The starting design was a 94-residue minibinder modelled against a haloacid dehalogenase-like hydrolase from Parvimonas. Its first helix lay along a largely hydrophobic surface, with a loop and strands alongside. All structures and outcomes described here were computed, and none was measured in an experiment.

Target sequence: MKAVLFDMDGVIIDSEMFYMKGTYDWISKRGFKGKLEDTFRLIGTNMEGTYNLLYEMLNKKYSISEIDEENRKYFLENPIDYKAILNPYVKEILIFLKEHKIKTAVCSSSPKKTIEKALKDCEILEYFDFIVSSDEVKKANQIQMSI

Starting design: MRRRRRRRFRKLTIKFPKDEDSLGAVFDALMRLARELFKIERLDLEEPPPELTIRDDDDYEIIIRATKKQLEKLKPFLEYFEENGAIVSEEDEE

This is the structural model for those sequences.
């Protein structure tokens, strides 16, 4: 018997949507007149690219340093809510796997403590037999679901 | 989120006849569908989210209730499942 492997980001949770919604919230209070959908341009950008896009979206009214400060302050005051970004389709699958006594693992480039907190907040930690954190991701990506 | 319009859902059933390899095929299908349904739910801001149900009766069944447009996005996965022995059917919901 083999194990089923879940990628945490994109399969279990969507942290990108959390950051996009939060970014939209604070830039709207700073004069951004666009829609939430305009923040989808941030998907796949690194930190420098993100701040450059925000600089343009705020009509160059604030420096990159001011944007960095506001962004970091916002997310310190509004920490990630893992349960709100949980994939709604995952829990039924986890229940089905457990009923069939199939071992499950989760992998992520995040530290193990972060993974455990996310799974505990989502009330699904109990379904996972193994957690593969940032130092183990290369080898975990070679583990395949049994066919 | 702009899910204001009621849409007619269709019922998609992916049936896996039980044999020695079928549980593995079900798990592979569920993992692929979970990822794709999550993507549809996140990015399709004007449609109601798809619904997923798993049945374990005489056969394994994966049941998806979604709009016709949403089911069209699943079509490549359905063809793959059929090539691997699944029986796919679709019908109007109500």
């Amino acid at each position: 018997m083999k194990a089923v492997l879940f990628d945490m980001d994109g399969v279990i949770i969507d942290s990108e949507m959390f950051y996009m919604k939060g970014t939209y919230d604070w830039i709207s209070k700073r004069g951004f007149k666009g829609k939430l959908e305009d923040t989808f341009r941030l998907i796949g950008t690194n930190m420098e690219g993100t701040y450059n896009l925000l600089y343009e979206m705020l009509n160059k009214k604030y420096s990159i340093s001011e944007i960095d400060e506001e962004n970091r302050k916002y997310f310190l005051e509004n920490p990630i809510d893992y349960k709100a970004i949980l994939n709604p389709y995952v829990k039924e699958i986890l229940i089905f796997l457990k009923e069939h006594k199939i071992k499950t693992a989760v992998c992520s480039s995040s530290p193990k403590k972060t993974i455990e907190k996310a799974l505990k907040d989502c009330e699904i930690l109990e379904y996972f037999d193994f957690i593969v954190s940032s130092d183990e991701v290369k080898k975990a990506n070679q583990i395949q679901m049994s066919i | 989120m702009r899910r204001r319009r009621r849409r007619r859902f269709r019922k998609l059933t992916i049936k896996f006849p039980k044999d020695e390899d079928s549980l593995g095929a079900v798990f592979d299908a569920l993992m692929r569908l979970a990822r794709e349904l999550f993507k549809i739910e996140r990015l399709d801001l004007e449609e109601p989210p798809p619904e997923l149900t798993i049945r374990d009766d005489d056969d394994y069944e994966i049941i998806i209730r979604a709009t016709k447009k949403q089911l069209e996005k699943l079509k490549p996965f359905l063809e793959y499942f059929e090539e691997n022995g699944a029986i796919v059917s679709e019908e109007d919901e109500e």

On the binder's helix, L23, V26, F27 and L30 gathered around the target's F96, and M31 met the target's V4 and F6. Farther along, binder F38 lay against the target's loop from G10 to D14, and R42 formed a salt bridge with that D14. The binder's second strand ran past the target's Y89, I93 and F96. This was the first reference, the running best against which each new design was compared.

## Design 1

A34->L, in the binder's helix, was a plain predicted gain. Alanine had offered only a backbone hydrogen bond to the target's N87. Leucine kept it and reached the target's F6, V11, Y89, V90 and I93, probably filling hydrophobic space that a methyl group left empty. This became the reference.

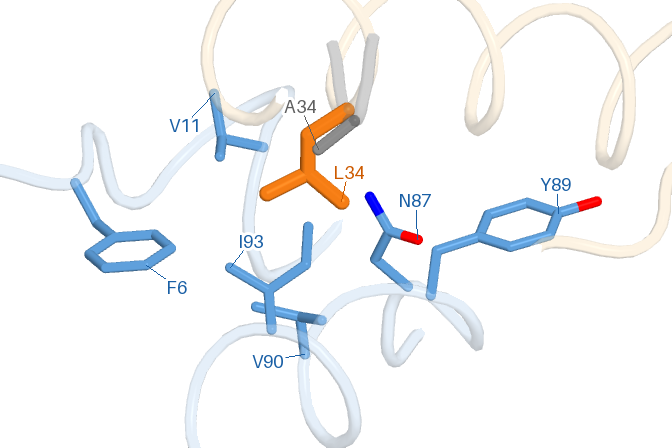
A34->L among the target's F6, V11, N87, Y89, V90 and I93, with the old side chain gray, the new one orange and target residues blue. Only one of the repeated predictions is pictured each time, with dashes for its possible hydrogen bonds; some don't hold up in repeat predictions, and the text doesn't count them.

## Design 2

With L43->M in the helix and L52->I in the second strand, the design ranked far lower. L43 had only grazed the target's M17, while L52 had rested on its Y89 and I93. The variant could not be placed reliably, and neither substitution could be singled out. Both were dropped.

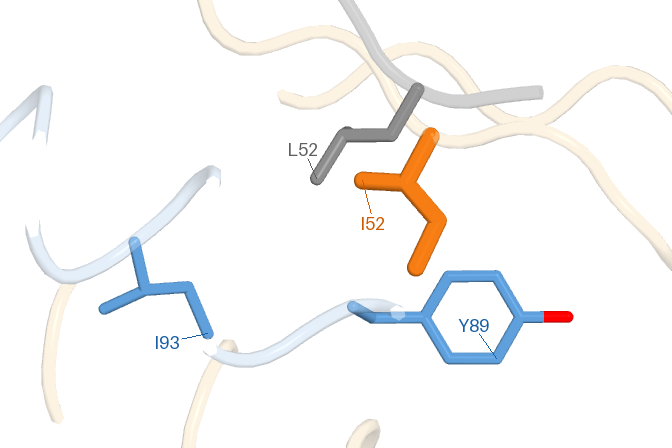
L52->I beside the target's Y89 and I93.

## Design 3

K15->R and V26->I left the prediction essentially level. Position 15, in the first strand, had no lasting target contact with either side chain. Helix position 26 touched the target's F96 both before and after, so the extra carbon apparently added little. The reference stood.

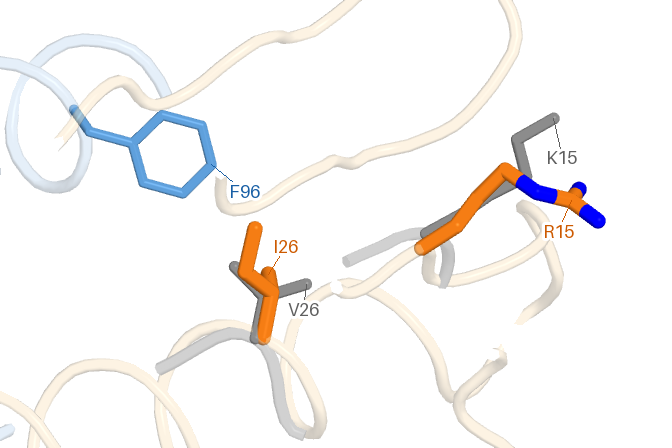
V26->I and K15->R, with the target's F96.

## Design 4

P50->Q was heavily disfavored by the calculation. This loop proline had hydrogen-bonded through its backbone to the target's Y89, and the variant had no dependable pose. Glutamine has the same carbonyl, so proline's rigidity may have been what positioned the loop. P50 stayed.

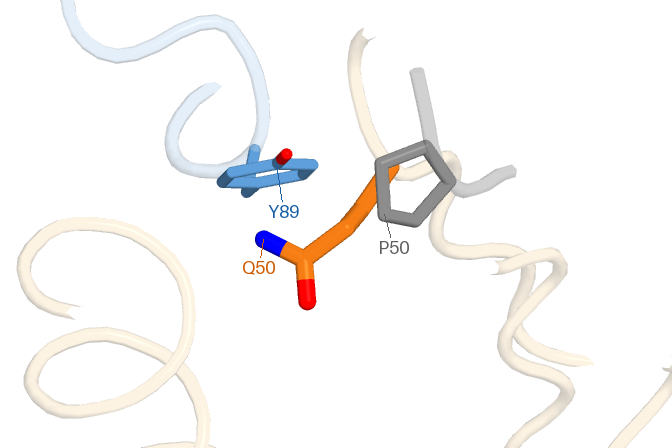
P50->Q near the target's Y89.

## Design 5

I64->V ranked about the same as the reference. Neither side chain at this third-strand position made sustained contact with the target, and the substitution was not kept.

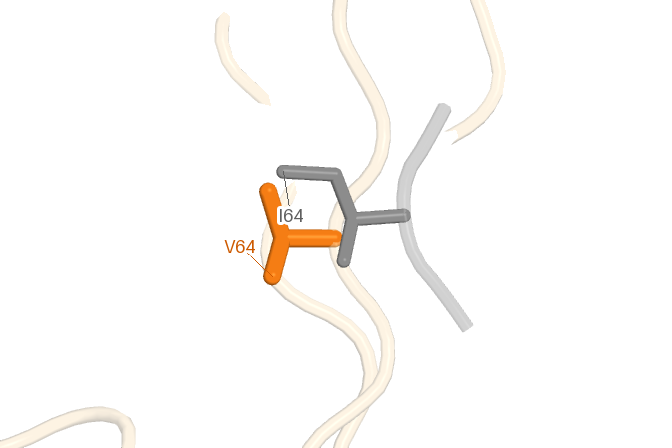
I64->V, with no target residue near enough to draw.

## Design 6

Together, L37->F and L52->Y came out ahead in the prediction. Helix residue F37 extended leucine's contact with the target's Y89 to N87 and P88, a surface plausibly suited to a flat ring. Y52 stayed on the target's Y89 but left I93.

Elsewhere, binder R42 gained a salt bridge to the target's E16 and packing on M17, although binder E41 approached the like-charged target D14. The binder also lost L34's bond to N87, R35's salt bridge to D7 and F38's contact with L86. The pair, sharing the credit, entered the new reference.

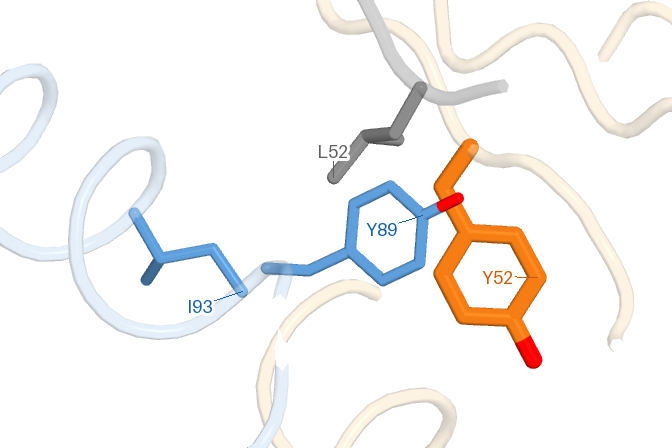
L52->Y beside the target's Y89 and I93.

## Design 7

L23->E with F37->L brought a large predicted loss. No reliable pose emerged. Glutamate put a charge where leucine had covered the target's F96 and H100, and position 37 gave up the ring that met the target's N87, P88 and Y89. Either could have mattered, and neither was kept.

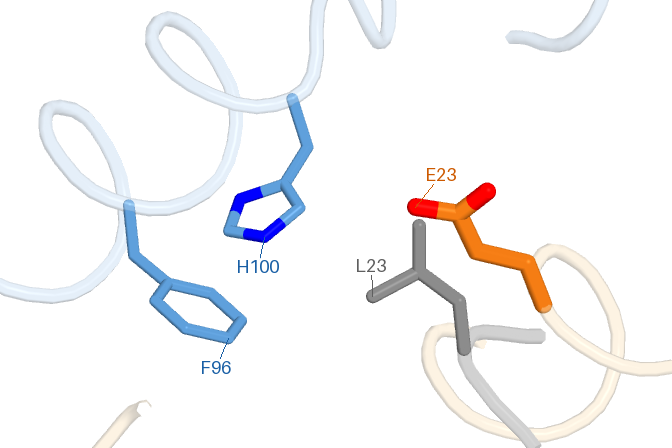
L23->E at the target's F96 and H100.

## Design 8

The design combining G24->D, F27->Q, L45->Y and I54->L was expected to be a stronger binder. In the loop, L45 had touched only the target's F40. Tyrosine added packing on M17 and L36 and a hydrogen bond to K21, using both its ring and its polar character.

In the helix, Q27 exchanged the target's F96 for V4 while retaining L97 and I102, and D24 lost glycine's faint contact with M1. Strand residue L54 kept the target's F96 but gave up E92 and I93. Binder L23 now also reached the target's I102, R35 bonded to the backbone of L5, and binder E46 neared the like-charged target E37. Y45 was an attractive explanation, but it was not tested alone. All four were carried into the new reference.

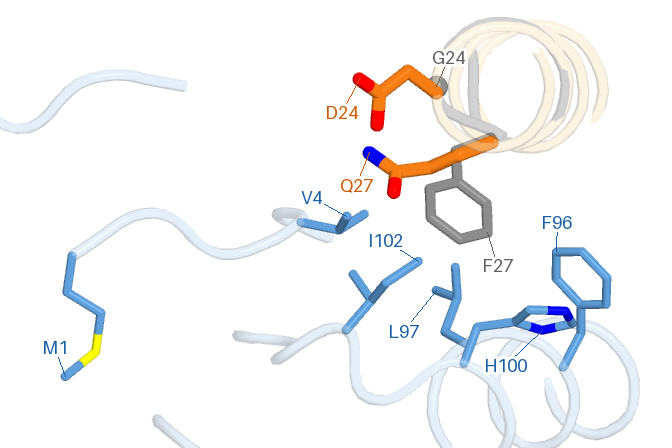
F27->Q and G24->D near the target's M1, V4, F96, L97, H100 and I102.

## Design 9

F38->M fell far behind in the prediction. Methionine held the target's D14 and N87 but lost G10, V11 and I13, suggesting that a thin chain could not cover this loop as the ring had. Binder F37 also slipped off the target's N87 and P88, and R35 lost its bond to L5. New contacts from binder E41 and Y52 to the target's Y89 did not compensate. F38 was retained.

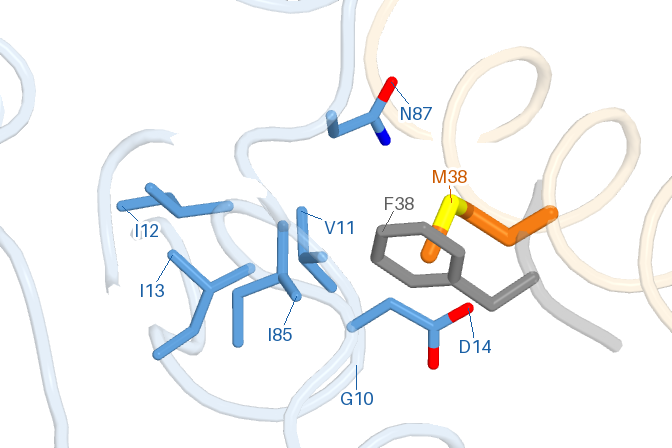
F38->M against the target's G10 to D14, I85 and N87.

## Design 10

Q27->H, L34->M, E46->R and D56->E made for a predicted loss. R46 replaced a repulsion with a salt bridge to the target's E37, but sat near the target's positive K35. Meanwhile M34 lost the target's F6, V11 and V90, H27 lost I102, and E56 left F96 while still bonding to H100. The hydrogen bonds from binder R35 and P50 also disappeared. Thinner packing probably outweighed the salt bridge, and the set was discarded.

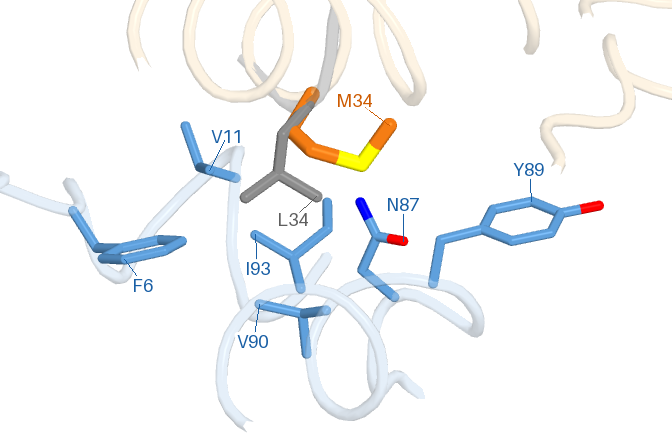
L34->M among the target's F6, V11, N87, Y89, V90 and I93.

## Design 11

On its own, F37->L ranked far lower. Without the ring against the target's N87, P88 and Y89, no convincing pose remained. Leucine had served here in the starting design, so the interface had apparently come to depend on phenylalanine as other positions changed. The reference kept F37.

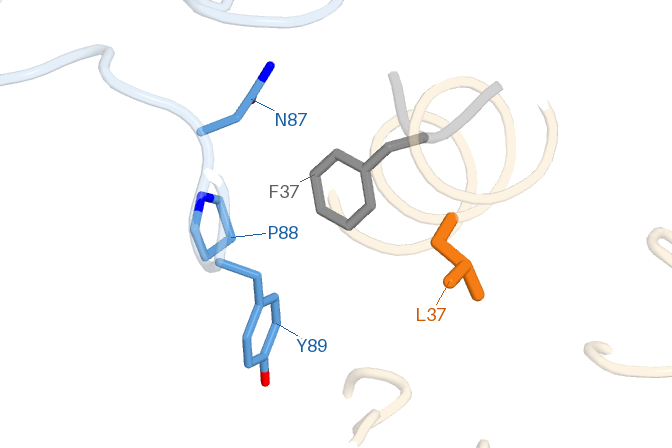
F37->L beside the target's N87, P88 and Y89.

## Design 12

The calculation strongly disfavored M31->T, R35->H, F37->L and F38->M together. The binder's placement became uncertain. M31 had packed on the target's V4 and F6, and R35 had engaged L5 and V11. Since each phenylalanine substitution had already been costly alone, little could be learned about the other two. None was adopted.

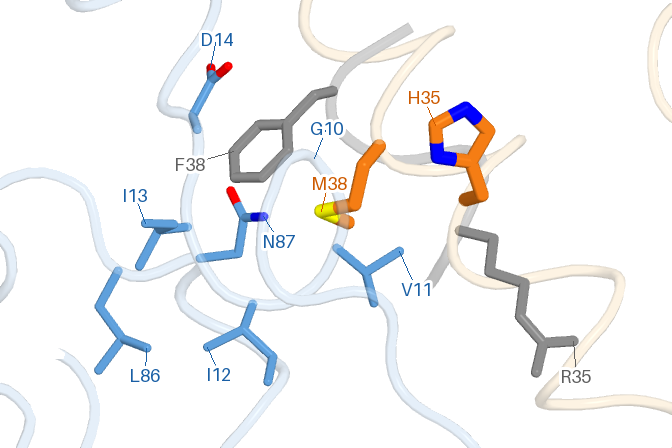
F38->M and R35->H near the target's G10 to D14, L86 and N87.

## Design 13

With Q27->H, R42->L, L54->N and Y60->V, the design was expected to be a much weaker binder. It had no trustworthy pose. Leucine could not replace R42's salt bridges to the target's D14 and E16, positions 54 and 60 offered less hydrophobic surface to its F96, and position 27 changed beside its V4, L97 and I102. The effects were inseparable, and the reference remained.

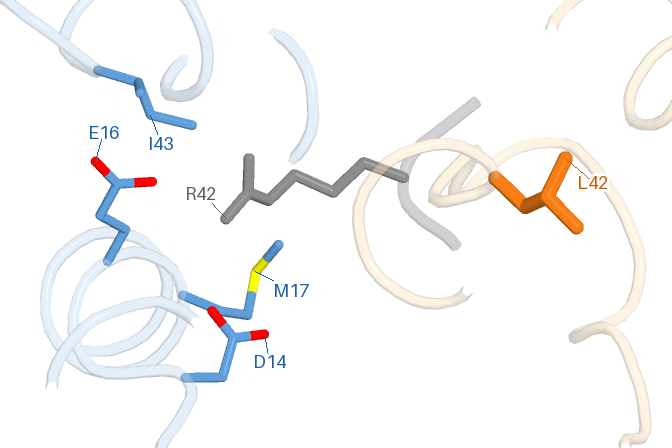
R42->L laid onto the reference pose, with the target's D14, E16, M17 and I43.

## Design 14

A large predicted loss followed L23->S, R35->Q, E51->R and Y52->D. The model found no secure placement. Small polar side chains replaced L23, on the target's F96, H100 and I102, and Y52, on its Y89, plausibly weakening both patches. R35 had bonded to the target's L5, whereas E51 had hardly reached Y89. All four were dropped.

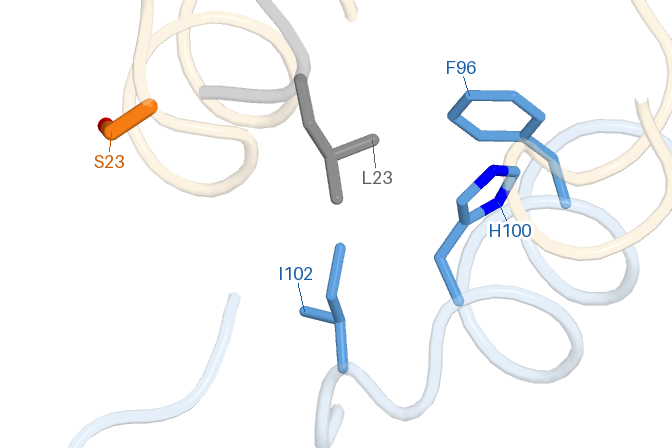
L23->S laid onto the reference pose, with the target's F96, H100 and I102.

## Design 15

F38->L, E51->A, L54->P and D56->N came out far behind in the prediction. The pose was unresolved. Besides removing the ring from the target's G10 to D14 loop, the set put proline into a strand facing its F96, which may have distorted the backbone. It also neutralized D56, partner of the target's H100, and the peripheral E51. Nothing was carried forward.

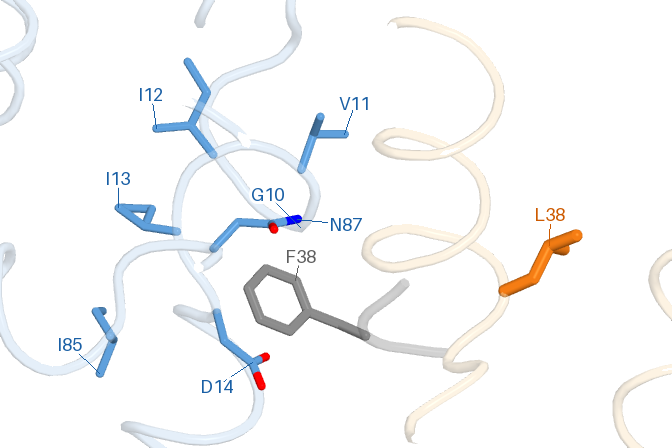
F38->L laid onto the reference pose, with the target's G10 to D14, I85 and N87.

## Design 16

The combination of L23->M, L34->M, R35->K and Y45->K ranked lower. M23 preserved leucine's contacts, but M34 lost the target's Y89. K35 merely brushed the target and no longer bonded to its L5, while K45 held none of tyrosine's contacts with M17, K21, L36 and F40. Binder R42 lost the target's E16 and I43. A backbone bond from L54 to the target's E92 and relief of the E46 repulsion apparently fell short, and the reference was unchanged.

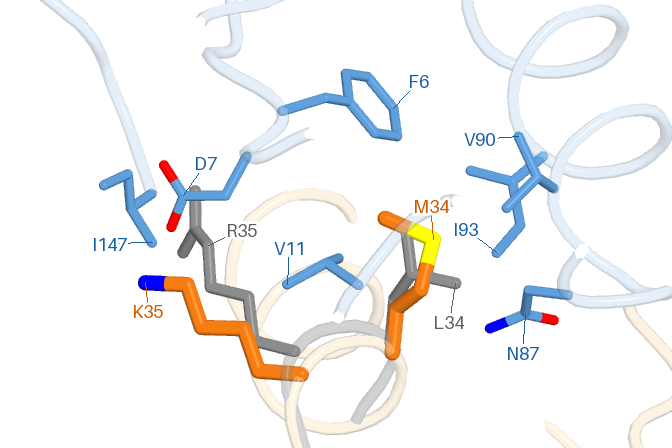
L34->M and R35->K near the target's F6, D7, V11, N87, V90, I93 and I147.

## Design 17

L54->K alone was a large predicted loss. The variant could not be positioned with confidence. Isoleucine and leucine had both packed on the target's F96 from here, suggesting that a charged side chain suited this site poorly. L54 stayed.

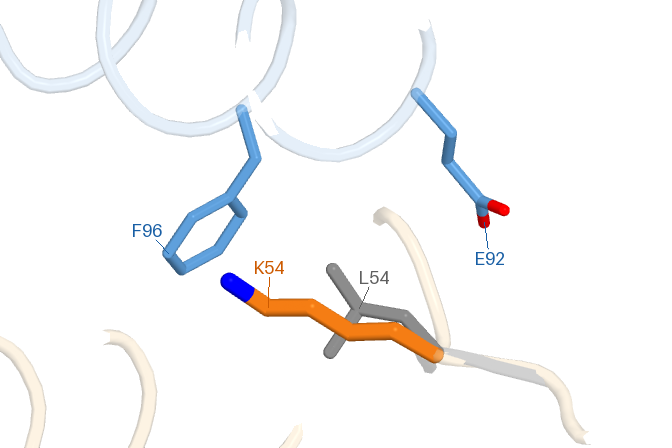
L54->K laid onto the reference pose, with the target's E92 and F96.

## Design 18

Pairing L23->A with F37->L was sharply disfavored by the calculation. No firm pose was found. Alanine shortened the side chain facing the target's F96, H100 and I102, but F37->L had been enough for such a loss by itself, leaving alanine's cost unknown. Neither was kept.

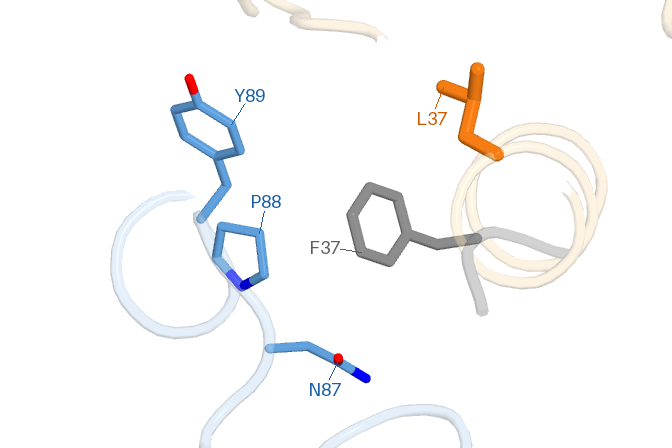
F37->L at the target's N87, P88 and Y89.

## The final design and the target's preferences

Design 8 was the overall best, ranking far higher than the start with a confidently predicted interface. It carried G24->D, F27->Q, A34->L, L37->F, L45->Y, L52->Y and I54->L.

Final sequence: MRRRRRRRFRKLTIKFPKDEDSLDAVQDALMRLLREFFKIERLDYEEPPPEYTLRDDDDYEIIIRATKKQLEKLKPFLEYFEENGAIVSEEDEE

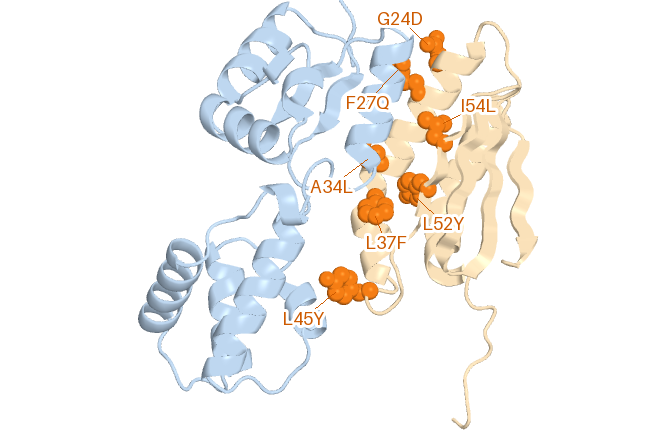
The final complex, with the target pale blue, the binder pale orange and side chains that differ from the start as orange spheres.

The predictions favored a hydrophobic helix face: leucine at binder position 34, reaching the target's F6, V11 and I93, and phenylalanines at 37 and 38, covering its N87 to Y89 and G10 to D14 stretches. They also favored proline at binder position 50 and a nonpolar side chain at 54, against the target's F96. Single substitutions supported each of these choices.

Evidence from combined substitutions was less certain. It favored keeping binder L23 by the target's F96 and H100, R35 by its L5 backbone, R42 by its acidic D14 and E16, Y45 by its M17, K21 and F40, and Y52 on its Y89. Conservative changes at binder positions 15, 26 and 64 made little difference. The calculations argued against replacing the rings at 37 and 38 with aliphatic chains, loosening the loop at 50, or putting a charge against the target's F96.